We begin with a 72-residue minibinder and its target, a sigma factor-like helix-turn-helix DNA-binding protein from Paenibacillus.

Here is the target sequence, possibly a single domain: MHSAINSAGLTDRQTEAIAWVYGVDLTQERAAAIMGVLRQTVAKLADEAVDKIAAVYQRWDYGEVTCEYSETSQQAA

And here is the starting design: SEEIRENTLTFRLKWKNKEATVIIRRTKDKITATIEFEGERRIYRFENVSPTEALDIRDYIMRIAREIIRNN

A model of the two together, with the target as the first chain:
């Protein structure tokens, strides 16, 4: 797999968190259950992961790059 | 009632007094990416996206954003 995530130097836990919530598109709660951690731990790991990913784009000379990850839920009206 | 859930990555790229915003929204097997630059919005839609493809699409969209900010 060739991507910015592979160059980001993520820890195993950071990698697992972002793979569950962004790659597989699970909720943070579901990812936490799989990983055996609290939901807020998944949120922290995901935040750390996207910061490192943004740093890769900055190292690749994309300019000054920042990234924010968020999960939103909307109920049907 | 059913909740509609989105995972969103928002990148901001700043290069020489120019700024672009890339918003990548992921819902299940779909991705909608928007590149906003100088009041212009470019929208890219991808369907049937696997987890692996989601990673590649992010890199692809960011590459387009880089070209836009540098060529304008």
């Amino acid at each position: 797999m060739h991507s910015a995530i592979n160059s980001a130097g993520l820890t195993d836990r950071q990698t697992e968190a972002i793979a569950w919530v962004y790659g597989v598109d699970l909720t943070q709660e579901r990812a936490a259950a799989i990983m055996g951690v609290l939901r807020q731990t998944v949120a922290k790991l995901a935040d750390e992961a996207v910061d490192k990913i943004a740093a890769v784009y900055q190292r690749w000379d994309y300019g000054e790059v920042t990234c924010e990850y968020s999960e939103t839920s909307q109920q049907a009206a | 009632s059913e909740e509609i859930r989105e995972n969103t990555l928002t990148f901001r790229l700043k290069w020489k007094n120019k700024e672009a915003t890339v918003i990548i929204r992921r819902t299940k097997d779909k991705i909608t990416a928007t590149i906003e630059f100088e009041g212009e919005r470019r929208i890219y839609r991808f369907e049937n996206v696997s987890p692996t493809e989601a990673l590649d699409i992010r890199d692809y969209i960011m590459r387009i954003a880089r070209e836009i900010i540098r060529n304008n």

The binder's first strand pairs with a target strand, backbone to backbone. Its second strand and the following loop reach target Tyr22 and Asp25, while its helix lies across target Tyr22, Tyr57 and Tyr62. Every structure here is predicted, and every effect comes from comparing modelled interfaces, with nothing measured.

## Trial 1: Asp59Arg

In the binder's helix, Asp59 rests against target Ser3 and hydrogen-bonds to target Tyr57 and the backbone of target Ala4. With arginine here, the design underperforms badly in silico. No reliable binding pose emerges, perhaps because a long, positive side chain cannot replace a compact hydrogen-bond acceptor. The starting design remains the running best.

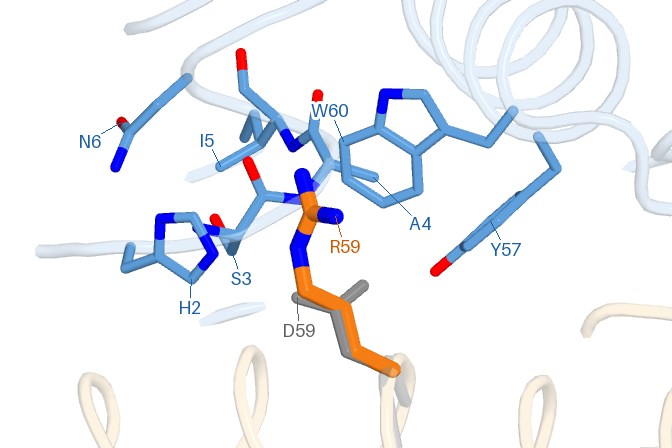
Asp59Arg is overlaid on the earlier pose near target Ser3, Ala4 and Tyr57, with the old side chain gray, the new one orange and target residues blue. The close-ups each come from a single predicted structure, whose polar contacts are dashed; only those that persist from model to model count as bonds in the text.

## Trial 2: Leu55Phe

One helical turn away, binder Leu55 nestles against target Ile5 and Tyr22. The calculation favors phenylalanine. The ring keeps both partners and adds target Ile18 and Gly23, so it probably fills this largely nonpolar patch more completely. We carry Leu55Phe forward in the running best.

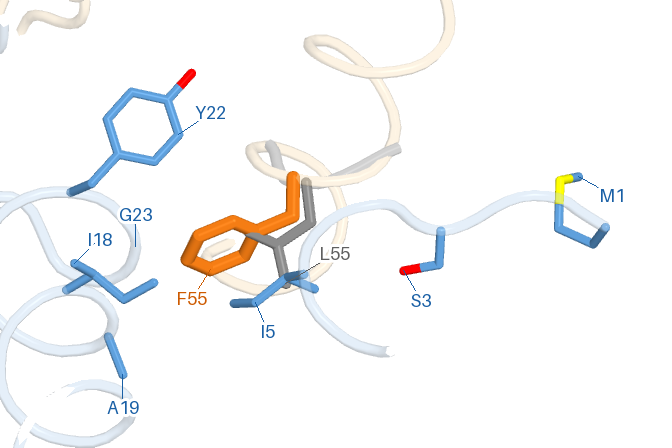
Leu55Phe is shown with target Ile5, Ile18, Tyr22 and Gly23.

## Trial 3: Ile24Thr

On the binder's second strand, Ile24 only grazes target Tyr22. Threonine is strongly disfavored by the calculation. It grazes the same ring, while binder Phe11 gains contact with target Ala54, and binder Arg58 with target Tyr22. These contacts don't explain the drop; possibly isoleucine supports the binder's own core.

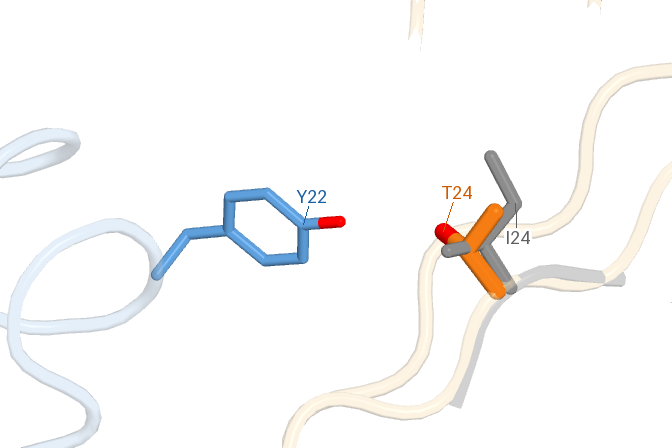
Ile24Thr appears beside target Tyr22.

## Trial 4: Arg66His

Late in the binder's helix, Arg66 leans on target Tyr62 and hydrogen-bonds to the backbone of target Asp61. The histidine variant underperforms the running best in silico. It keeps the tyrosine contact but loses the bond, so shorter reach may contribute, as may the loss of charge.

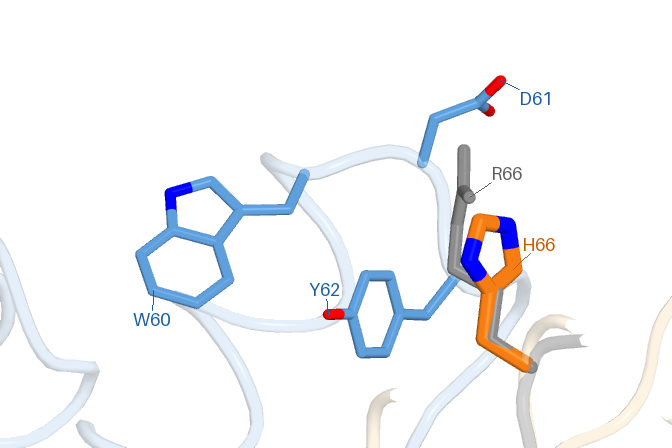
Arg66His is drawn with target Trp60, Asp61 and Tyr62.

## Trial 5: Lys14Arg

Binder Lys14 pairs with target Glu64 at one end of the joined strands. Arginine makes essentially no difference to the calculation. The backbone hydrogen bond persists, presumably indifferent to which long, positive side chain is attached. We keep lysine.

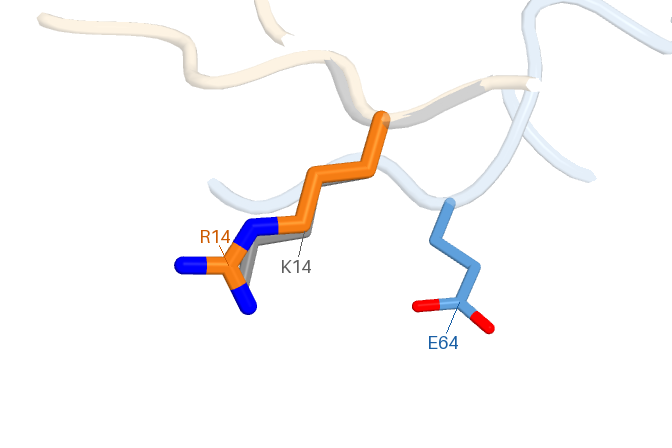
Lys14Arg lies alongside target Glu64.

## Trial 6: Asn7Val

From the binder's first strand, Asn7 hydrogen-bonds to the target's Asp25, Tyr69 and Val21 backbone, and also touches that tyrosine. The calculation disfavors valine heavily, finding no dependable placement for the binder. Valine's side chain cannot form hydrogen bonds, which suggests that this polar network helps anchor the strand.

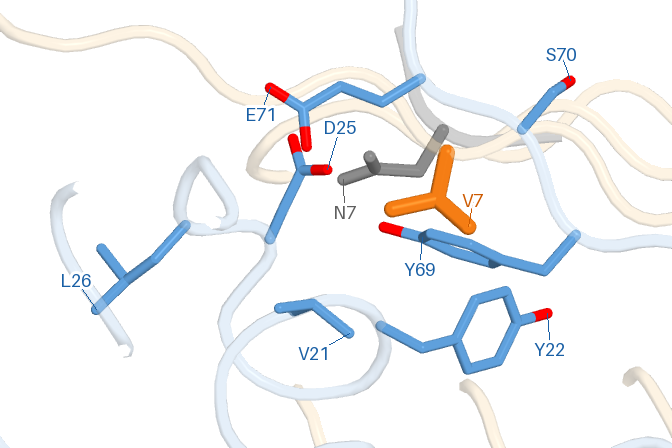
Asn7Val is overlaid on the earlier pose among target Val21, Asp25 and Tyr69.

## Trial 7: Thr8Ser and Arg63Tyr

Binder Thr8 pairs through its backbone with target Ser70, while Arg63, in the binder's helix, just brushes target Tyr62. Together the mutations underperform in silico. Serine keeps the pairing and adds a hydrogen bond to target Ser70, the new tyrosine stays peripheral, and binder Leu13 loses target Tyr62. Serine's weaker preference for strands might matter, but we cannot separate the two mutations.

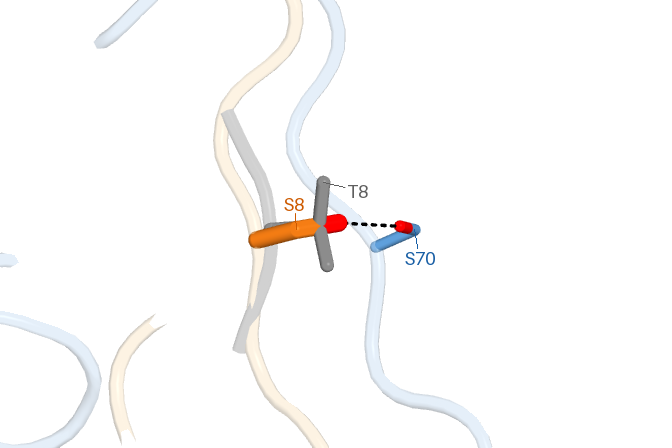
Thr8Ser is shown opposite target Ser70.

## Trial 8: Ala54Thr and Arg66His

Both positions are in the binder's helix: Ala54 touches target Tyr22, and Arg66 reaches target Asp61 and Tyr62. This pair is sharply disfavored by the calculation. Both tyrosine contacts survive, but the bond to target Asp61 goes, and binder Phe11 loses target Ile53. Histidine alone cost less, so threonine's branched side chain probably adds crowding.

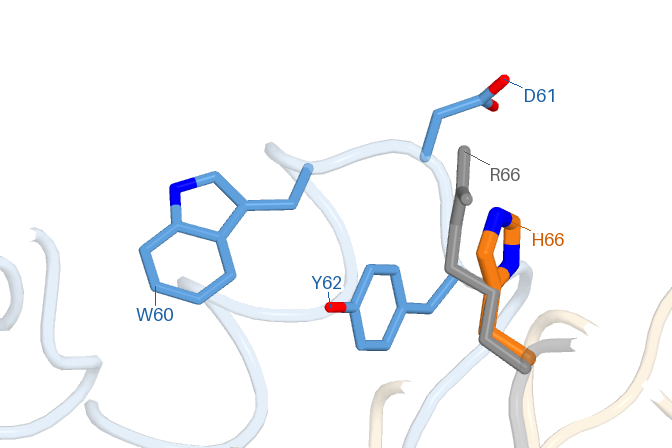
Arg66His appears near target Trp60, Asp61 and Tyr62.

## Trial 9: Arg26Gln

Arg26, on the binder's second strand, lies against target Tyr22 and Asp25 and hydrogen-bonds to the backbones of target Tyr22 and Gly23. In silico, glutamine underperforms by a wide margin. Of those contacts, only the bond to target Tyr22 remains, and binder Ala54 also loses that tyrosine. Arginine's length and multiple hydrogen-bond donors seem to suit this site.

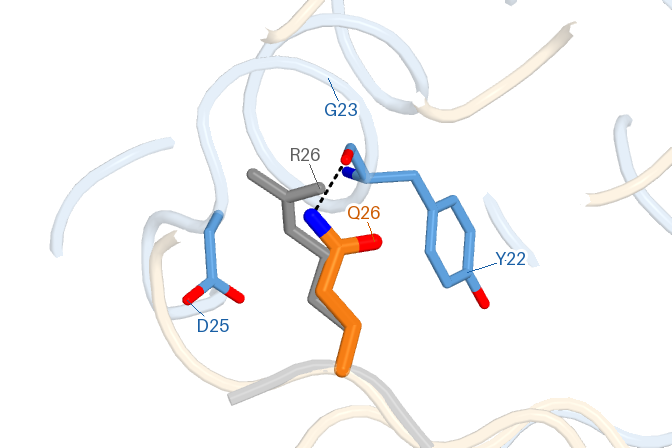
Arg26Gln is drawn with target Tyr22, Gly23 and Asp25.

## Trial 10: Glu2Asp and Leu9Asn

Near the binder's tip, Glu2 makes a backbone hydrogen bond with target Ala76. Binder Leu9, in the first strand, sits among target Tyr22, Cys67 and Tyr69. The calculation strongly disfavors the double mutation and gives no trustworthy pose. A polar amide in a hydrophobic pocket is the likelier culprit, although neither mutation is tested alone.

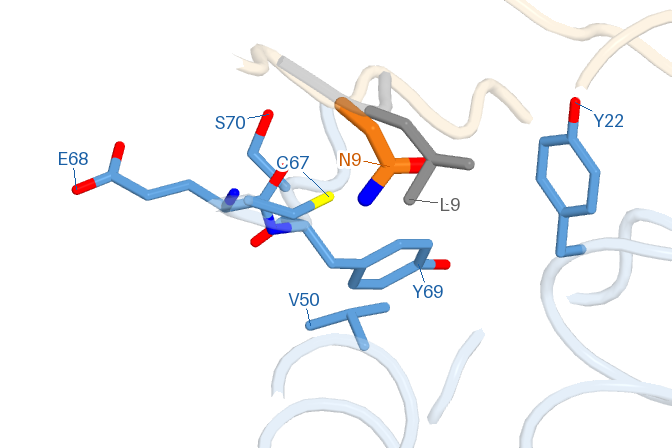
Leu9Asn is overlaid on the earlier pose among target Tyr22, Cys67 and Tyr69.

## Trial 11: Leu13Phe

Further along that strand, binder Leu13 contacts target Tyr62. Phenylalanine underperforms in silico. It keeps this contact and adds target Val65, but binder Arg66 loses its bond to target Asp61. The larger ring may disturb its neighbors more than the added contact repays.

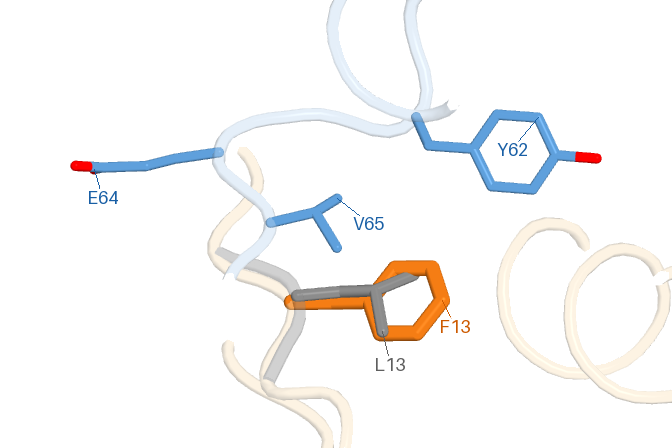
Leu13Phe is shown with target Tyr62, Glu64 and Val65.

## Trial 12: Arg26Met and Lys28His

We return to binder Arg26, which engages target Tyr22, Gly23 and Asp25. In the following binder loop, Lys28 bonds through its backbone to target Asp25. The variant falls far behind the running best in silico. Histidine preserves the backbone bond, but methionine merely touches target Tyr22, and binder Ala54 again loses that ring. The resemblance to Arg26Gln points toward the missing arginine, without clearing histidine.

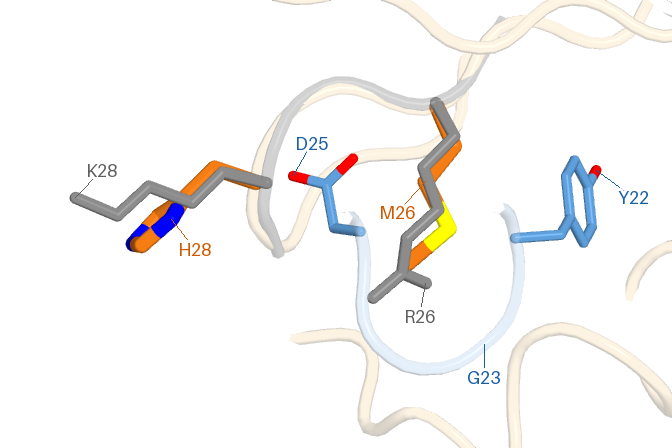
Arg26Met and Lys28His appear beside target Tyr22, Gly23 and Asp25.

## Trial 13: Ala54Lys

Binder Ala54 offers a small methyl group to target Tyr22. Lysine is disfavored by the calculation. It trades that contact for a hydrogen bond to the backbone of target Gly23, while binder Arg26 loses its own bond there and gains a salt bridge to target Asp25. Binder Pro51 and Phe55 lose target Val24 and Ile18, respectively. The long side chain seems to unsettle a snug region.

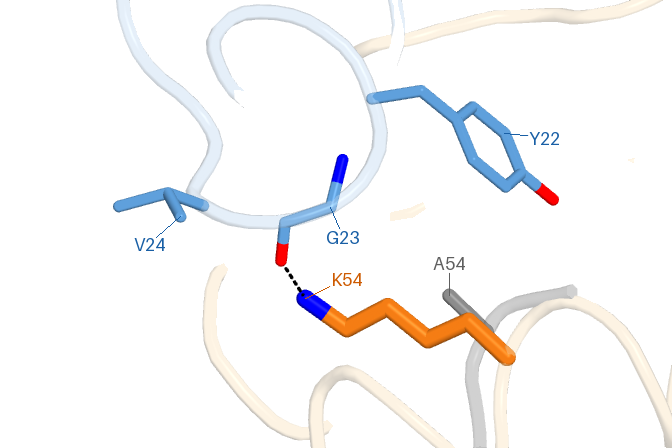
Ala54Lys is drawn with target Tyr22, Gly23 and Val24.

## Trial 14: Glu6Asp and Arg66Lys

Both mutations preserve charge. Binder Glu6 pairs with target Thr72 across the strands, and binder Arg66 meets target Asp61 and Tyr62. The combination underperforms in silico. The pairing holds and binder Ile24 gains target Tyr22, but lysine retains only target Tyr62. Losing arginine's reach could be responsible, as could aspartate's poor fit to strands.

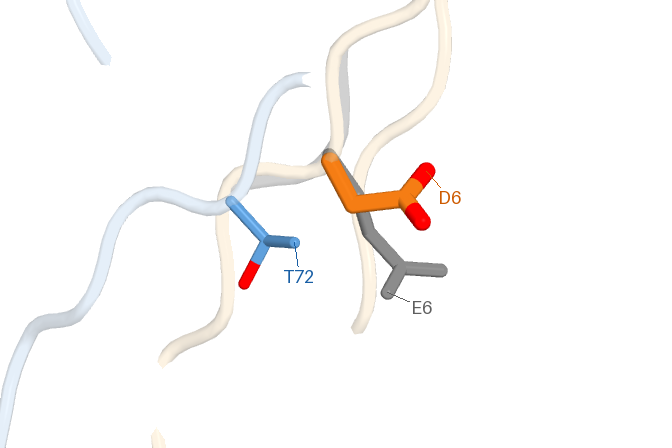
Glu6Asp lies opposite target Thr72.

## Trial 15: Glu2Lys and Arg12Phe

Binder Glu2 and Arg12 make backbone hydrogen bonds with target Ala76 and Thr66, respectively. The calculation rates the variant about level with the running best, so neither mutation is kept. Both bonds persist and phenylalanine touches target Glu68, while binder Leu13 loses target Tyr62 and binder Arg66 loses its bond to target Asp61. The mutated positions may be tolerant because they work mainly through the backbone.

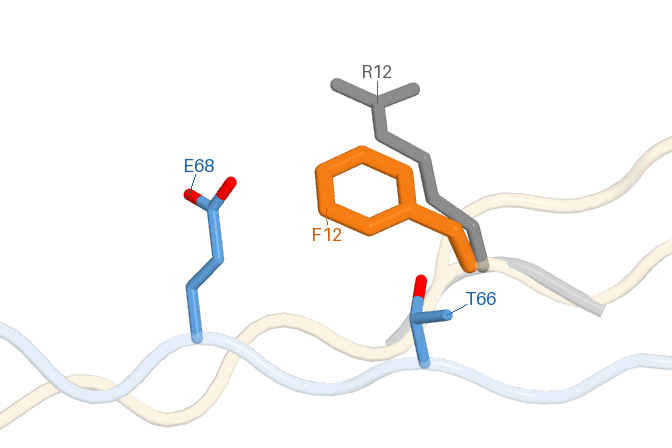
Arg12Phe is shown with target Thr66 and Glu68.

## Trial 16: Lys14Arg and Arg70Phe

Binder Lys14 pairs with target Glu64. At the end of the binder's helix, Arg70 rests on target Asp61, forming a salt bridge and a hydrogen bond to its backbone. The result is a near tie in silico, and the running best stands. Strand pairing is intact, and phenylalanine lies against target Asp61 and Tyr62, perhaps offsetting the lost polar interactions.

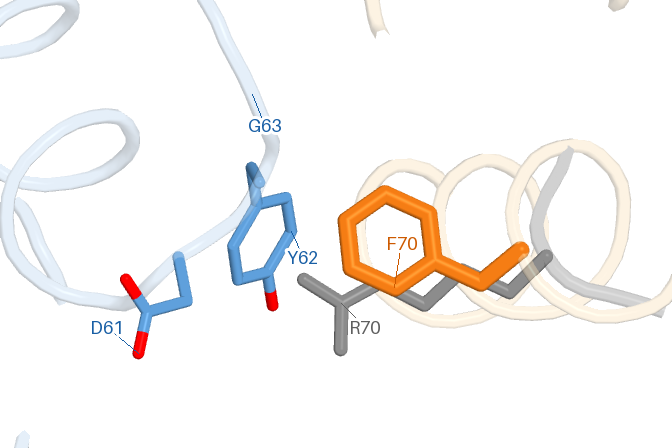
Arg70Phe appears near target Asp61, Tyr62 and Gly63.

## Trial 17: Asp56Tyr and Arg58Ile

In the binder's helix, Asp56 has no consistent target partner, while Arg58 touches target Ile53 and hydrogen-bonds to target Tyr57. This pair outperforms the running best in silico, and we keep both. The new tyrosine also lacks a steady partner, but isoleucine settles against target Tyr22 and Tyr57. Binder Asn7 gains contact with target Val21 and a bond to the backbone of target Leu26, and binder Ile24 now rests on target Tyr22.

In exchange, binder Leu9 loses target Cys67, binder Leu13 loses target Tyr62, and binder Arg66 loses its bond to target Asp61, which therefore looks dispensable. Hydrophobic packing against the two target tyrosines plausibly explains the gain, but neither mutation is isolated.

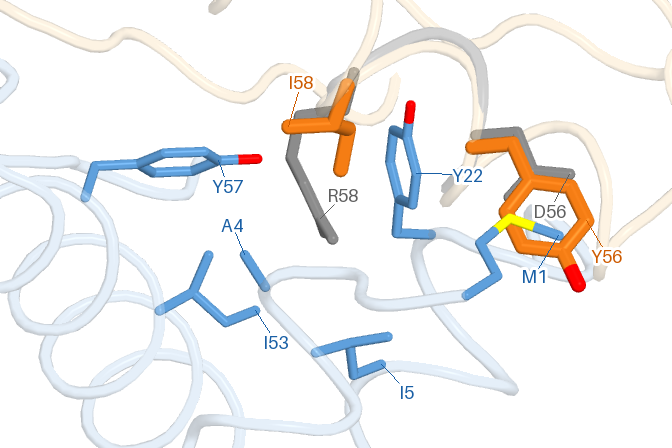
Arg58Ile and Asp56Tyr are drawn with target Tyr22, Ile53 and Tyr57.

## The design and its target

The overall best carries Leu55Phe, Asp56Tyr and Arg58Ile. It far outperforms the starting design in silico, and its interface is predicted with confidence.

Here is its sequence: SEEIRENTLTFRLKWKNKEATVIIRRTKDKITATIEFEGERRIYRFENVSPTEAFYIIDYIMRIAREIIRNN

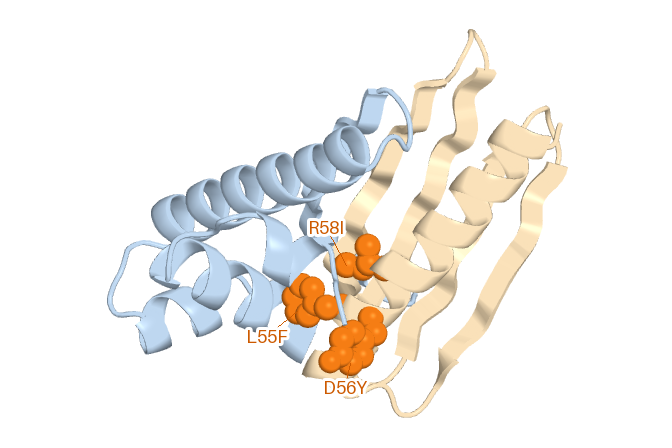
The whole complex shows the target in pale blue and the binder in pale orange, with Leu55Phe, Asp56Tyr and Arg58Ile as orange spheres.

So what does this target want? The predictions favor a binder strand paired along target Glu64 to Gln74, with a small hydrogen-bonding side chain at binder Asn7 and, probably, hydrophobic ones at binder Leu9 and Phe11. Around target Tyr22, they favor a binder offering aromatic Phe55, small Ala54, nonpolar Ile24 and long, hydrogen-bonding Arg26, plus Ile58 in company with Tyr56. Further along the binder's helix, they favor keeping the compact acceptor Asp59 and the long Arg66.

Binder positions 2, 12, 14 and 70 appear to tolerate some change. The calculations argue against lengthening binder position 54, enlarging 13, putting arginine at 59, making 24 or probably 9 polar, and stripping the hydrogen bonds from 7 or 26.